Researcher: The target is a bacterial thioredoxin-like fold domain-containing protein: MKNNKIQNPKSKIQNSPSDGGDACHVMEEGEILNPHLTELPLHEAILYGDRVLTAKFSKRLSCAIKHLPIRLRFRYEHSTEAAIEAGIAKDPTLVLDGEIFLEGLVPAEEITEKFERWLAREDPKSS

The starting antibody Fv, numbered sequentially along each chain, is: VH: EVQLVQSGAEVKKPGESLKISCKGSGYRFILAAIGWVRQMPGKGLEWMGIIILYVSVARYSPSFQGQVTISADKSITTAYLQWSSLKASDTAMYYCARLGGSKSGDNLHWGQGTLVTVSS VL: DIVMTQTPLSSPVTLGQPASISCRSSQSLVDFFGDNMLYWLQQRPGQPPRLLIYEASNRASGVPDRFSGSGAGTDFTLKISRVEAEDVGVYYCMQLVEDPFTFGGGTKVEIK

Co-folded model of the target and the binder:
Amino acid sequence: MKNNKIQNPKSKIQNSPSDGGDACHVMEEGEILNPHLTELPLHEAILYGDRVLTAKFSKRLSCAIKHLPIRLRFRYEHSTEAAIEAGIAKDPTLVLDGEIFLEGLVPAEEITEKFERWLAREDPKSS
Amino acid sequence: EVQLVQSGAEVKKPGESLKISCKGSGYRFILAAIGWVRQMPGKGLEWMGIIILYVSVARYSPSFQGQVTISADKSITTAYLQWSSLKASDTAMYYCARLGGSKSGDNLHWGQGTLVTVSS
Amino acid sequence: DIVMTQTPLSSPVTLGQPASISCRSSQSLVDFFGDNMLYWLQQRPGQPPRLLIYEASNRASGVPDRFSGSGAGTDFTLKISRVEAEDVGVYYCMQLVEDPFTFGGGTKVEIK
Repeated sequence: MKNNKIQNPKSKIQNSPSDGGDACHVMEEGEILNPHLTELPLHEAILYGDRVLTAKFSKRLSCAIKHLPIRLRFRYEHSTEAAIEAGIAKDPTLVLDGEIFLEGLVPAEEITEKFERWLAREDPKSS
Repeated sequence: EVQLVQSGAEVKKPGESLKISCKGSGYRFILAAIGWVRQMPGKGLEWMGIIILYVSVARYSPSFQGQVTISADKSITTAYLQWSSLKASDTAMYYCARLGGSKSGDNLHWGQGTLVTVSS
Repeated sequence: DIVMTQTPLSSPVTLGQPASISCRSSQSLVDFFGDNMLYWLQQRPGQPPRLLIYEASNRASGVPDRFSGSGAGTDFTLKISRVEAEDVGVYYCMQLVEDPFTFGGGTKVEIK
């Protein structure tokens, strides 16, 4: 037993509201991204993986979709057993509305591009 | 490069209807919101309202609620501002502005404006 | 509605000298994400508004580095380190935290 279960009393990388700060922050369990967009459907996001990698991913996610027309309810799933039962093969993995959406720790720009293409899936093809 | 192109200047009489347009391009346009801003001659900027294009839902400033209609046609990437009955006090420059639709906060872009003149 | 108060109303400036414009809001402009949703716009004579500064302190693309924004919460400042002839126009602050979005009354920058 090398470490006793570390609760992070505060995020090691502070992203609290501050004067002139960046939008990026590590998301809290159950938090709704873009909650002010009440006209949009609320999508369910589950981020599977270890606590460190999922925290990094959630910080990138918060920045990546701030200016997109999407509203997400966010949850973590850190249980390896739950990940196996859900068919999760990579750490971390974002599941959106029950479907694997993004696998691995990717840059915020890739998260933005994935959501942009996903949002456009019902519209006339851009060309 | 974000470009918003508005319809041309209008000269109208009180009581007439009018619909002016703001055309963007690309699928990222529909991921944005389009705001409308009035600037009366020699005056500052006034927010009129906004449309969230993805769901085609408009919100209005209280001063303009019931005075105008904001709408859009996503298939031609165009937002509209319309009056059912113009008044002389509607004489102004009208700007559209694109908000959001990208990761960056550098996402506020302005159309060239449409001058509307309402006189008897 | 959030009231935006700009000072001064007019700022005549000698070429090459600094200019400073203040914007105060009736409520905090910090949004859900912790960003200060204060925007500075430039409107040159006869032209549409142009974004200079987004989210209080970030220069928009193509904006010269003589423009800088600072402040947080309810008090914000736009500075032009060395005013040039092309900087003549009206400057507005704008909040994007709460509907209806609102503007300051404008500050006219002119060369004296």

Modeller: Every structure and binding effect here is computed rather than measured.

Researcher: If VL D35L were made, would binding to the target suffer?

Modeller: Yes, predicted binding would suffer badly. VL D35 rests against target A23 and forms a salt bridge with target K66. Leucine removes that charge, which may be the cost, but the variant has no reliable pose to confirm it.

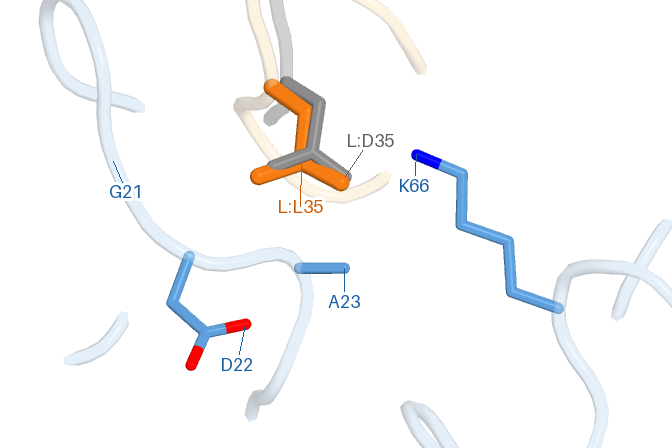
VL D35L laid onto the earlier pose near target A23 and K66, with the old side chain gray, the new one orange and target residues blue. Each close-up shows one of several predicted models, with close polar atoms joined by dashes; only those that persist from model to model count as bonds in the text.

Researcher: Is binding diminished in the VH R28T variant?

Modeller: No; it is predicted to be enhanced, and the swap is kept. The arginine forms a salt bridge with target E116, whereas threonine only grazes target A120. The pose shifts, perhaps to a better overall fit, but these contacts alone don't explain the gain.

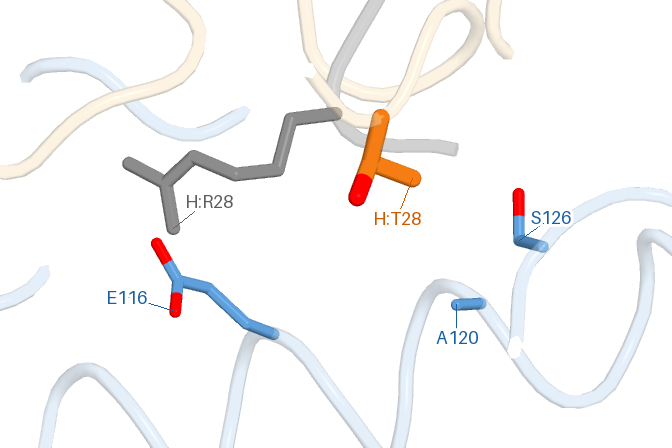
VH R28T with target E116, A120 and S126.

Researcher: True or false: adding VH L31Y strengthens binding.

Modeller: False; modelled binding gets far weaker. VH L31 nestles against target P69, E116 and L119. With tyrosine no dependable pose emerges, so I can only infer that its larger, polar-tipped ring fits this patch poorly.

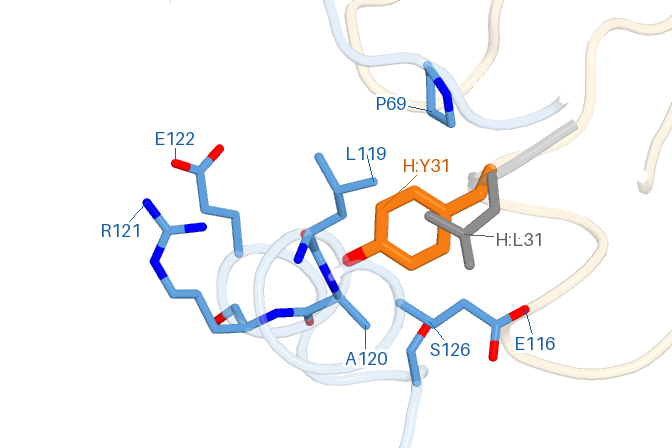
VH L31Y laid onto the earlier pose, with target P69, E116 and L119.

Researcher: VH Y54F: good idea or bad idea for binding?

Modeller: Neither, really. Predicted binding holds steady, and tyrosine stays. Both rings lie against target L40, P69 and L119. Phenylalanine loses the hydrogen bond to target E122 but still touches it, while VH I30 picks up target E122 and VH K74 reaches target P124. The hydroxyl looks dispensable.

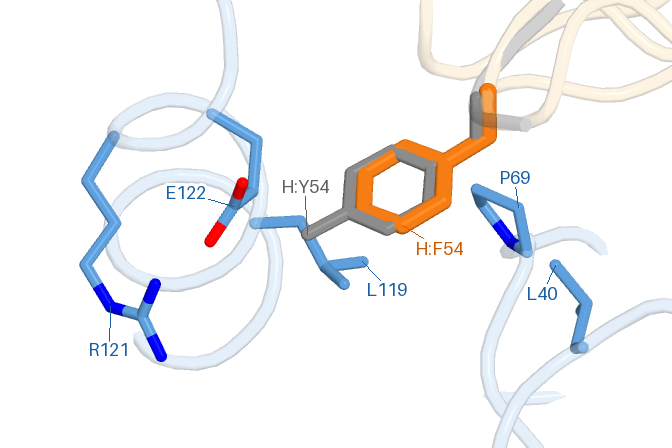
VH Y54F with target L40, P69, L119 and E122.

Researcher: Does the VH L31G variant retain less affinity than the best design so far?

Modeller: Yes, it is predicted to retain far less, and it cannot be placed with confidence. Glycine leaves no side chain to cover target P69, E116 and L119, and may loosen the loop. Together with the tyrosine result, this suggests a need for a medium-sized hydrophobic residue.

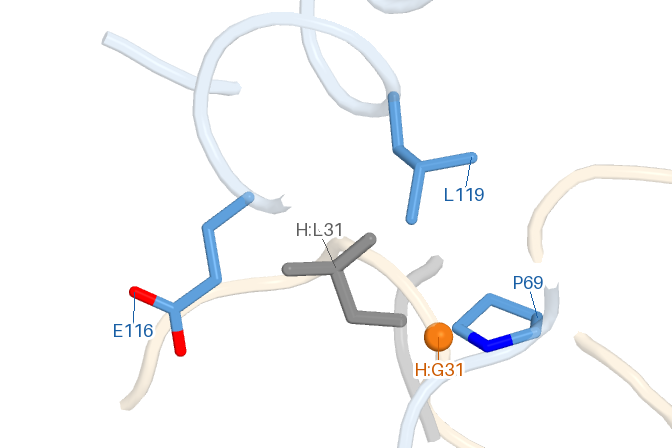
VH L31G laid onto the earlier pose, with target P69, E116 and L119.

Researcher: True or false: with VH Y54H, the antibody no longer binds as well as the best design so far.

Modeller: True, it is expected to bind much less well. Tyrosine covers target L40, P69 and L119 and hydrogen-bonds to target E122; histidine yields no trustworthy pose. Since phenylalanine is tolerated, histidine's ring is probably too small or too polar for that greasy surface.

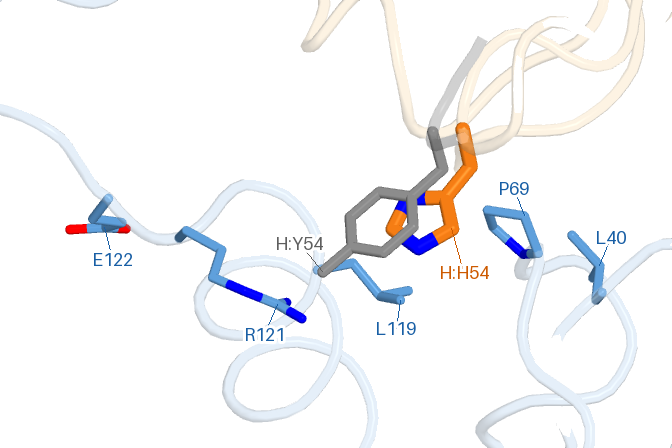
VH Y54H with target L40, P69, L119 and E122.

Researcher: If VL F32N were made, would binding suffer?

Modeller: No, it would hold steady in the predictions, and the swap is not kept. Phenylalanine touches target E31, L33 and P35, while asparagine retains only P35. The ring's extra contacts seem to add little in this version of the loop.

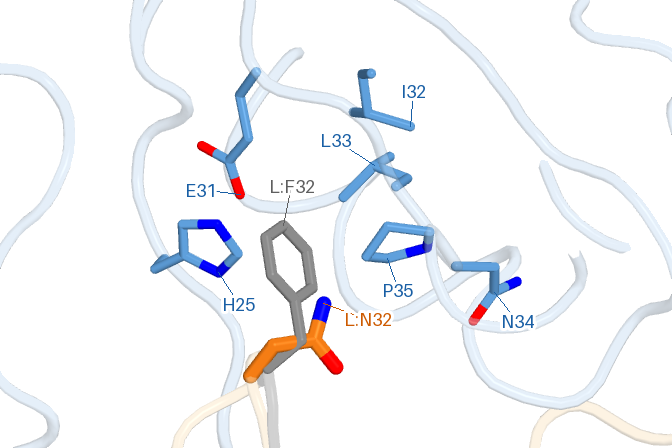
VL F32N with target E31, L33 and P35.

Researcher: Is binding diminished in the VL F33S variant?

Modeller: No; computed binding is enhanced, so this swap joins VH R28T. Phenylalanine leans on target N34, S62 and K66, whereas serine hydrogen-bonds to K66. A small polar group may suit the lysine's surroundings better. Nearby, VL F32 trades target E31 for N34, and VL D35 loses touch with target A23.

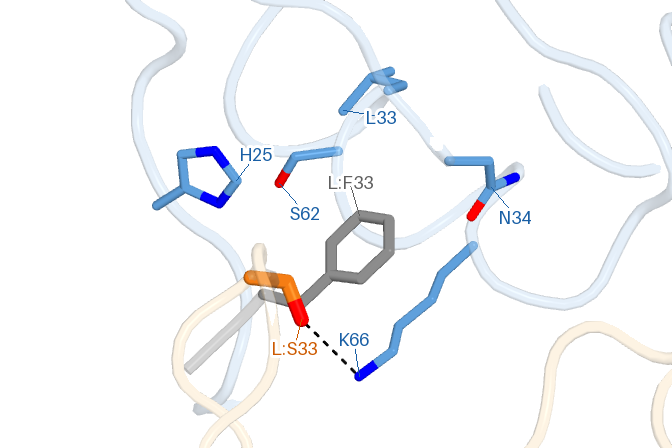
VL F33S with target N34, S62 and K66.

Researcher: True or false: VL F32L now strengthens binding.

Modeller: False; predicted binding gets much weaker. The phenylalanine now spreads across target L33, N34, P35 and H36, while leucine merely brushes target H25. The pose moves and, despite contacts gained elsewhere, VL S33 loses its hydrogen bond to target K66. Asparagine is tolerated beside VL F33, so the ring at VL 32 may matter more once its aromatic neighbour is gone.

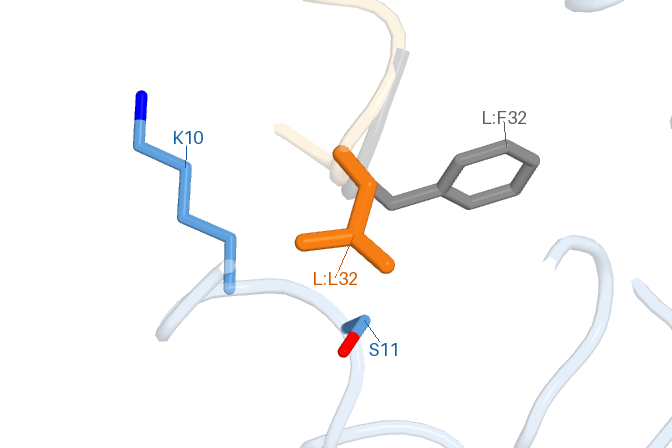
VL F32L, the old binder laid onto the new pose, with target K10 and S11.

Researcher: VL D35L together with VL M37E: good idea or bad idea?

Modeller: Good idea, predicted affinity rises, and both swaps carry forward. Leucine gives up the salt bridge to target K66 and instead fits against target A23, C63 and K66. Glutamate at VL 37 supplies a bridge to that lysine, where methionine only touches it. In the shifted pose, VH S104 gains a hydrogen bond to target H67, while VH K103 leaves target E109 and T112.

VL D35L alone fares badly in the first round, so relocating the charge plausibly frees VL 35 to be hydrophobic. But the background has changed too, and neither swap can take sole credit.

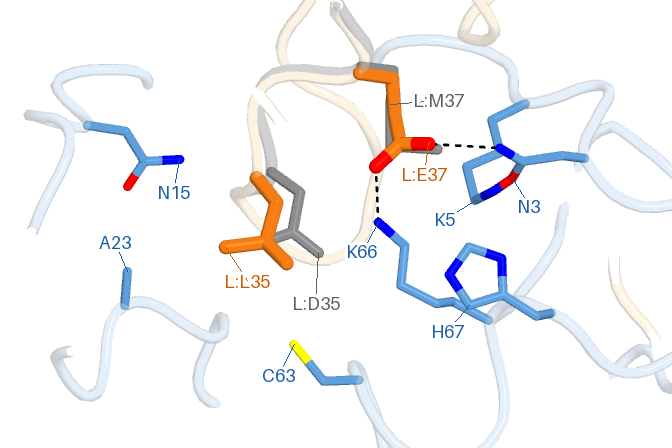
VL D35L and VL M37E, the old binder laid onto the new pose, with target A23, C63, K66 and H67.

Researcher: Does a variant with VH I50F and VL V30Y retain less affinity than the best design so far?

Modeller: No, its computed affinity is about the same, and neither swap is kept. VH 50 makes no consistent target contact before or after, and VL 30 goes from none to a faint touch on target N3. The pose shifts, but both side chains appear peripheral.

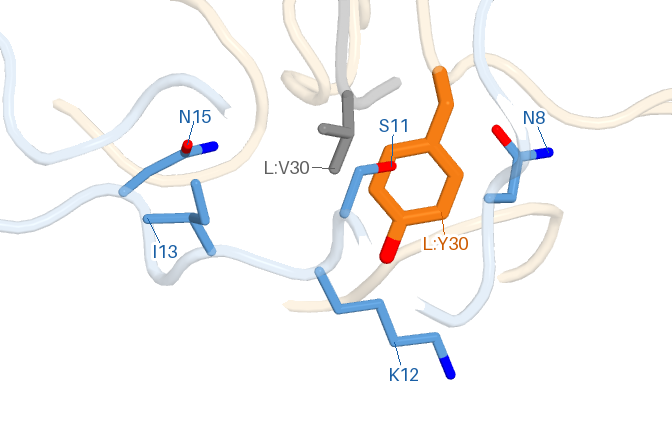
VL V30Y with target N8, S11, K12, I13 and N15.

Researcher: True or false: with VH I50W and VH Y54V, the antibody no longer binds as well.

Modeller: True, it is predicted to bind less well. Tryptophan newly reaches target L37, but valine keeps only target P69, giving up tyrosine's contacts with L40 and L119 and its hydrogen bond to the L119 backbone. VH L31 also loses target P69 as the pose moves. I suspect the missing tyrosine ring, though this round doesn't separate the swaps.

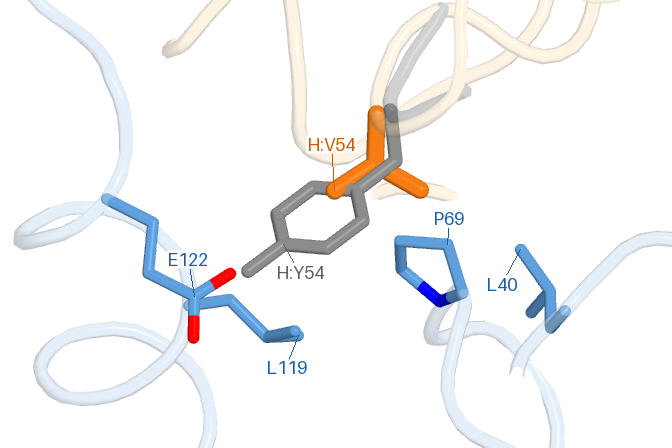
VH Y54V with target L40, P69 and L119.

Researcher: If VH I52Y and VL L96M were made, would binding suffer?

Modeller: Yes, modelled binding would suffer. VH I52 skims target L37 and E39, while tyrosine settles against L37. VL 96 has no lasting target contact either way. The pose shifts and VL S33 gains target C63, so the contacts offer no clear reason for the drop.

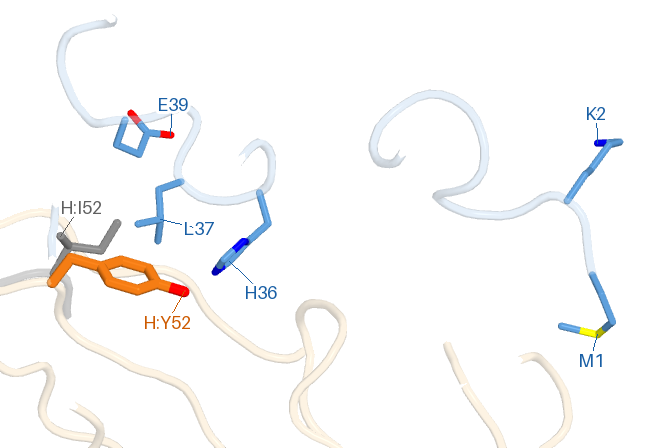
VH I52Y with target H36, L37 and E39.

Researcher: Is binding diminished in the VH Y54L variant?

Modeller: Yes, it is predicted to be diminished. Like valine, leucine holds only target P69, losing L40, L119 and the backbone hydrogen bond. The pose changes, and VL S33 slips off target S62. This single swap suggests that hydrophobicity is not enough, and that spanning the patch takes a broad, flat ring.

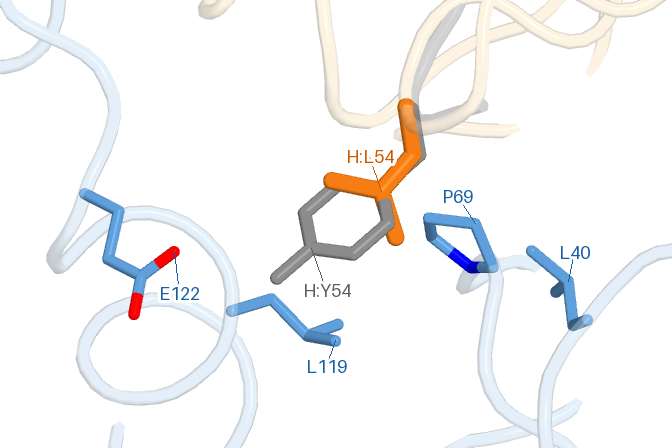
VH Y54L with target L40, P69 and L119.

Researcher: True or false: VL S33D with VL L96V strengthens binding.

Modeller: False; computed binding gets far weaker. Aspartate adds a salt bridge to target K66, but loses serine's contact with target S62 and the backbone-to-backbone hydrogen bond with target H25. As the pose shifts, VH S104 loses its bond to target H67 and VL F32 leaves target S62. VL 96 still makes no stable contact. Another acid may overcrowd an already well-paired lysine, though an indirect effect of the valine can't be excluded.

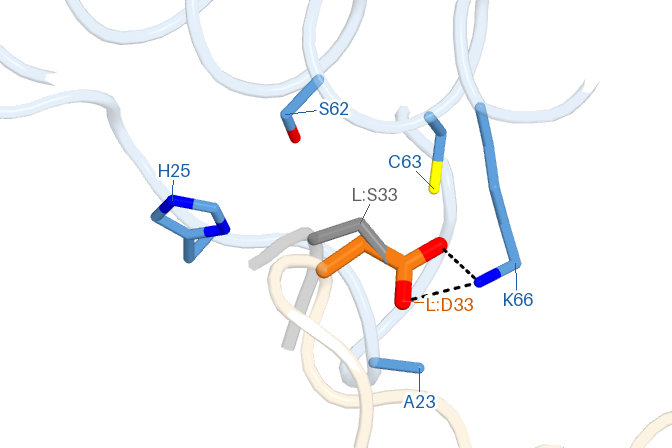
VL S33D with target H25, S62 and K66.

Researcher: Which design ranks highest overall?

Modeller: The one carrying VH R28T with VL F33S, D35L and M37E. It is predicted to bind far better than the start, with a confidently modelled interface. Its sequence is: VH: EVQLVQSGAEVKKPGESLKISCKGSGYTFILAAIGWVRQMPGKGLEWMGIIILYVSVARYSPSFQGQVTISADKSITTAYLQWSSLKASDTAMYYCARLGGSKSGDNLHWGQGTLVTVSS VL: DIVMTQTPLSSPVTLGQPASISCRSSQSLVDFSGLNELYWLQQRPGQPPRLLIYEASNRASGVPDRFSGSGAGTDFTLKISRVEAEDVGVYYCMQLVEDPFTFGGGTKVEIK

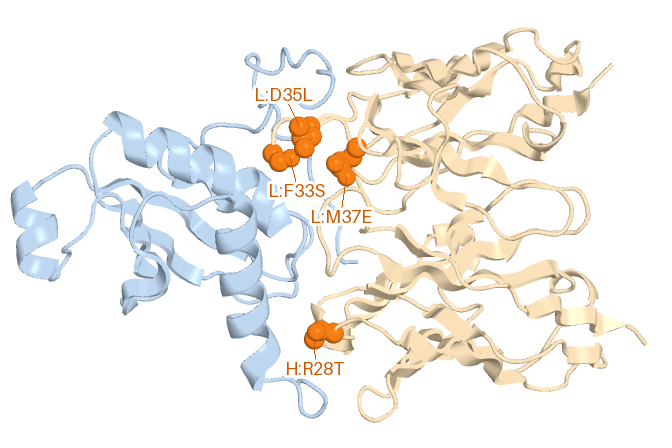
The whole final complex, with the target pale blue, the binder pale orange and side chains that differ from the start as orange spheres.

Researcher: What does this target want from a binder?

Modeller: The predictions favor hydrophobic cover over target L40, P69 and L119, from leucine at VH 31 and tyrosine or phenylalanine at VH 54. Around target K66 they favor acids at VL 31, 37 and 55, with a small serine at VL 33 and, given that glutamate at VL 37, leucine at VL 35. Beside the serine, they favor phenylalanine at VL 32, lying along target L33 to P35.

Other modelled contacts go untested by swaps: VH R59 pairs with target E39 and the H36 backbone, while the VH G101 backbone and VH S104 hydrogen-bond to target H67.

The predictions disfavor glycine or tyrosine at VH 31, histidine or aliphatic replacements at VH 54, leucine at VL 32, and removing an acid near target K66 without supplying another. Nor do they reward every salt bridge: threonine outranks a bridging arginine at VH 28, and the variant with an extra bridge from VL 33 ranks far lower.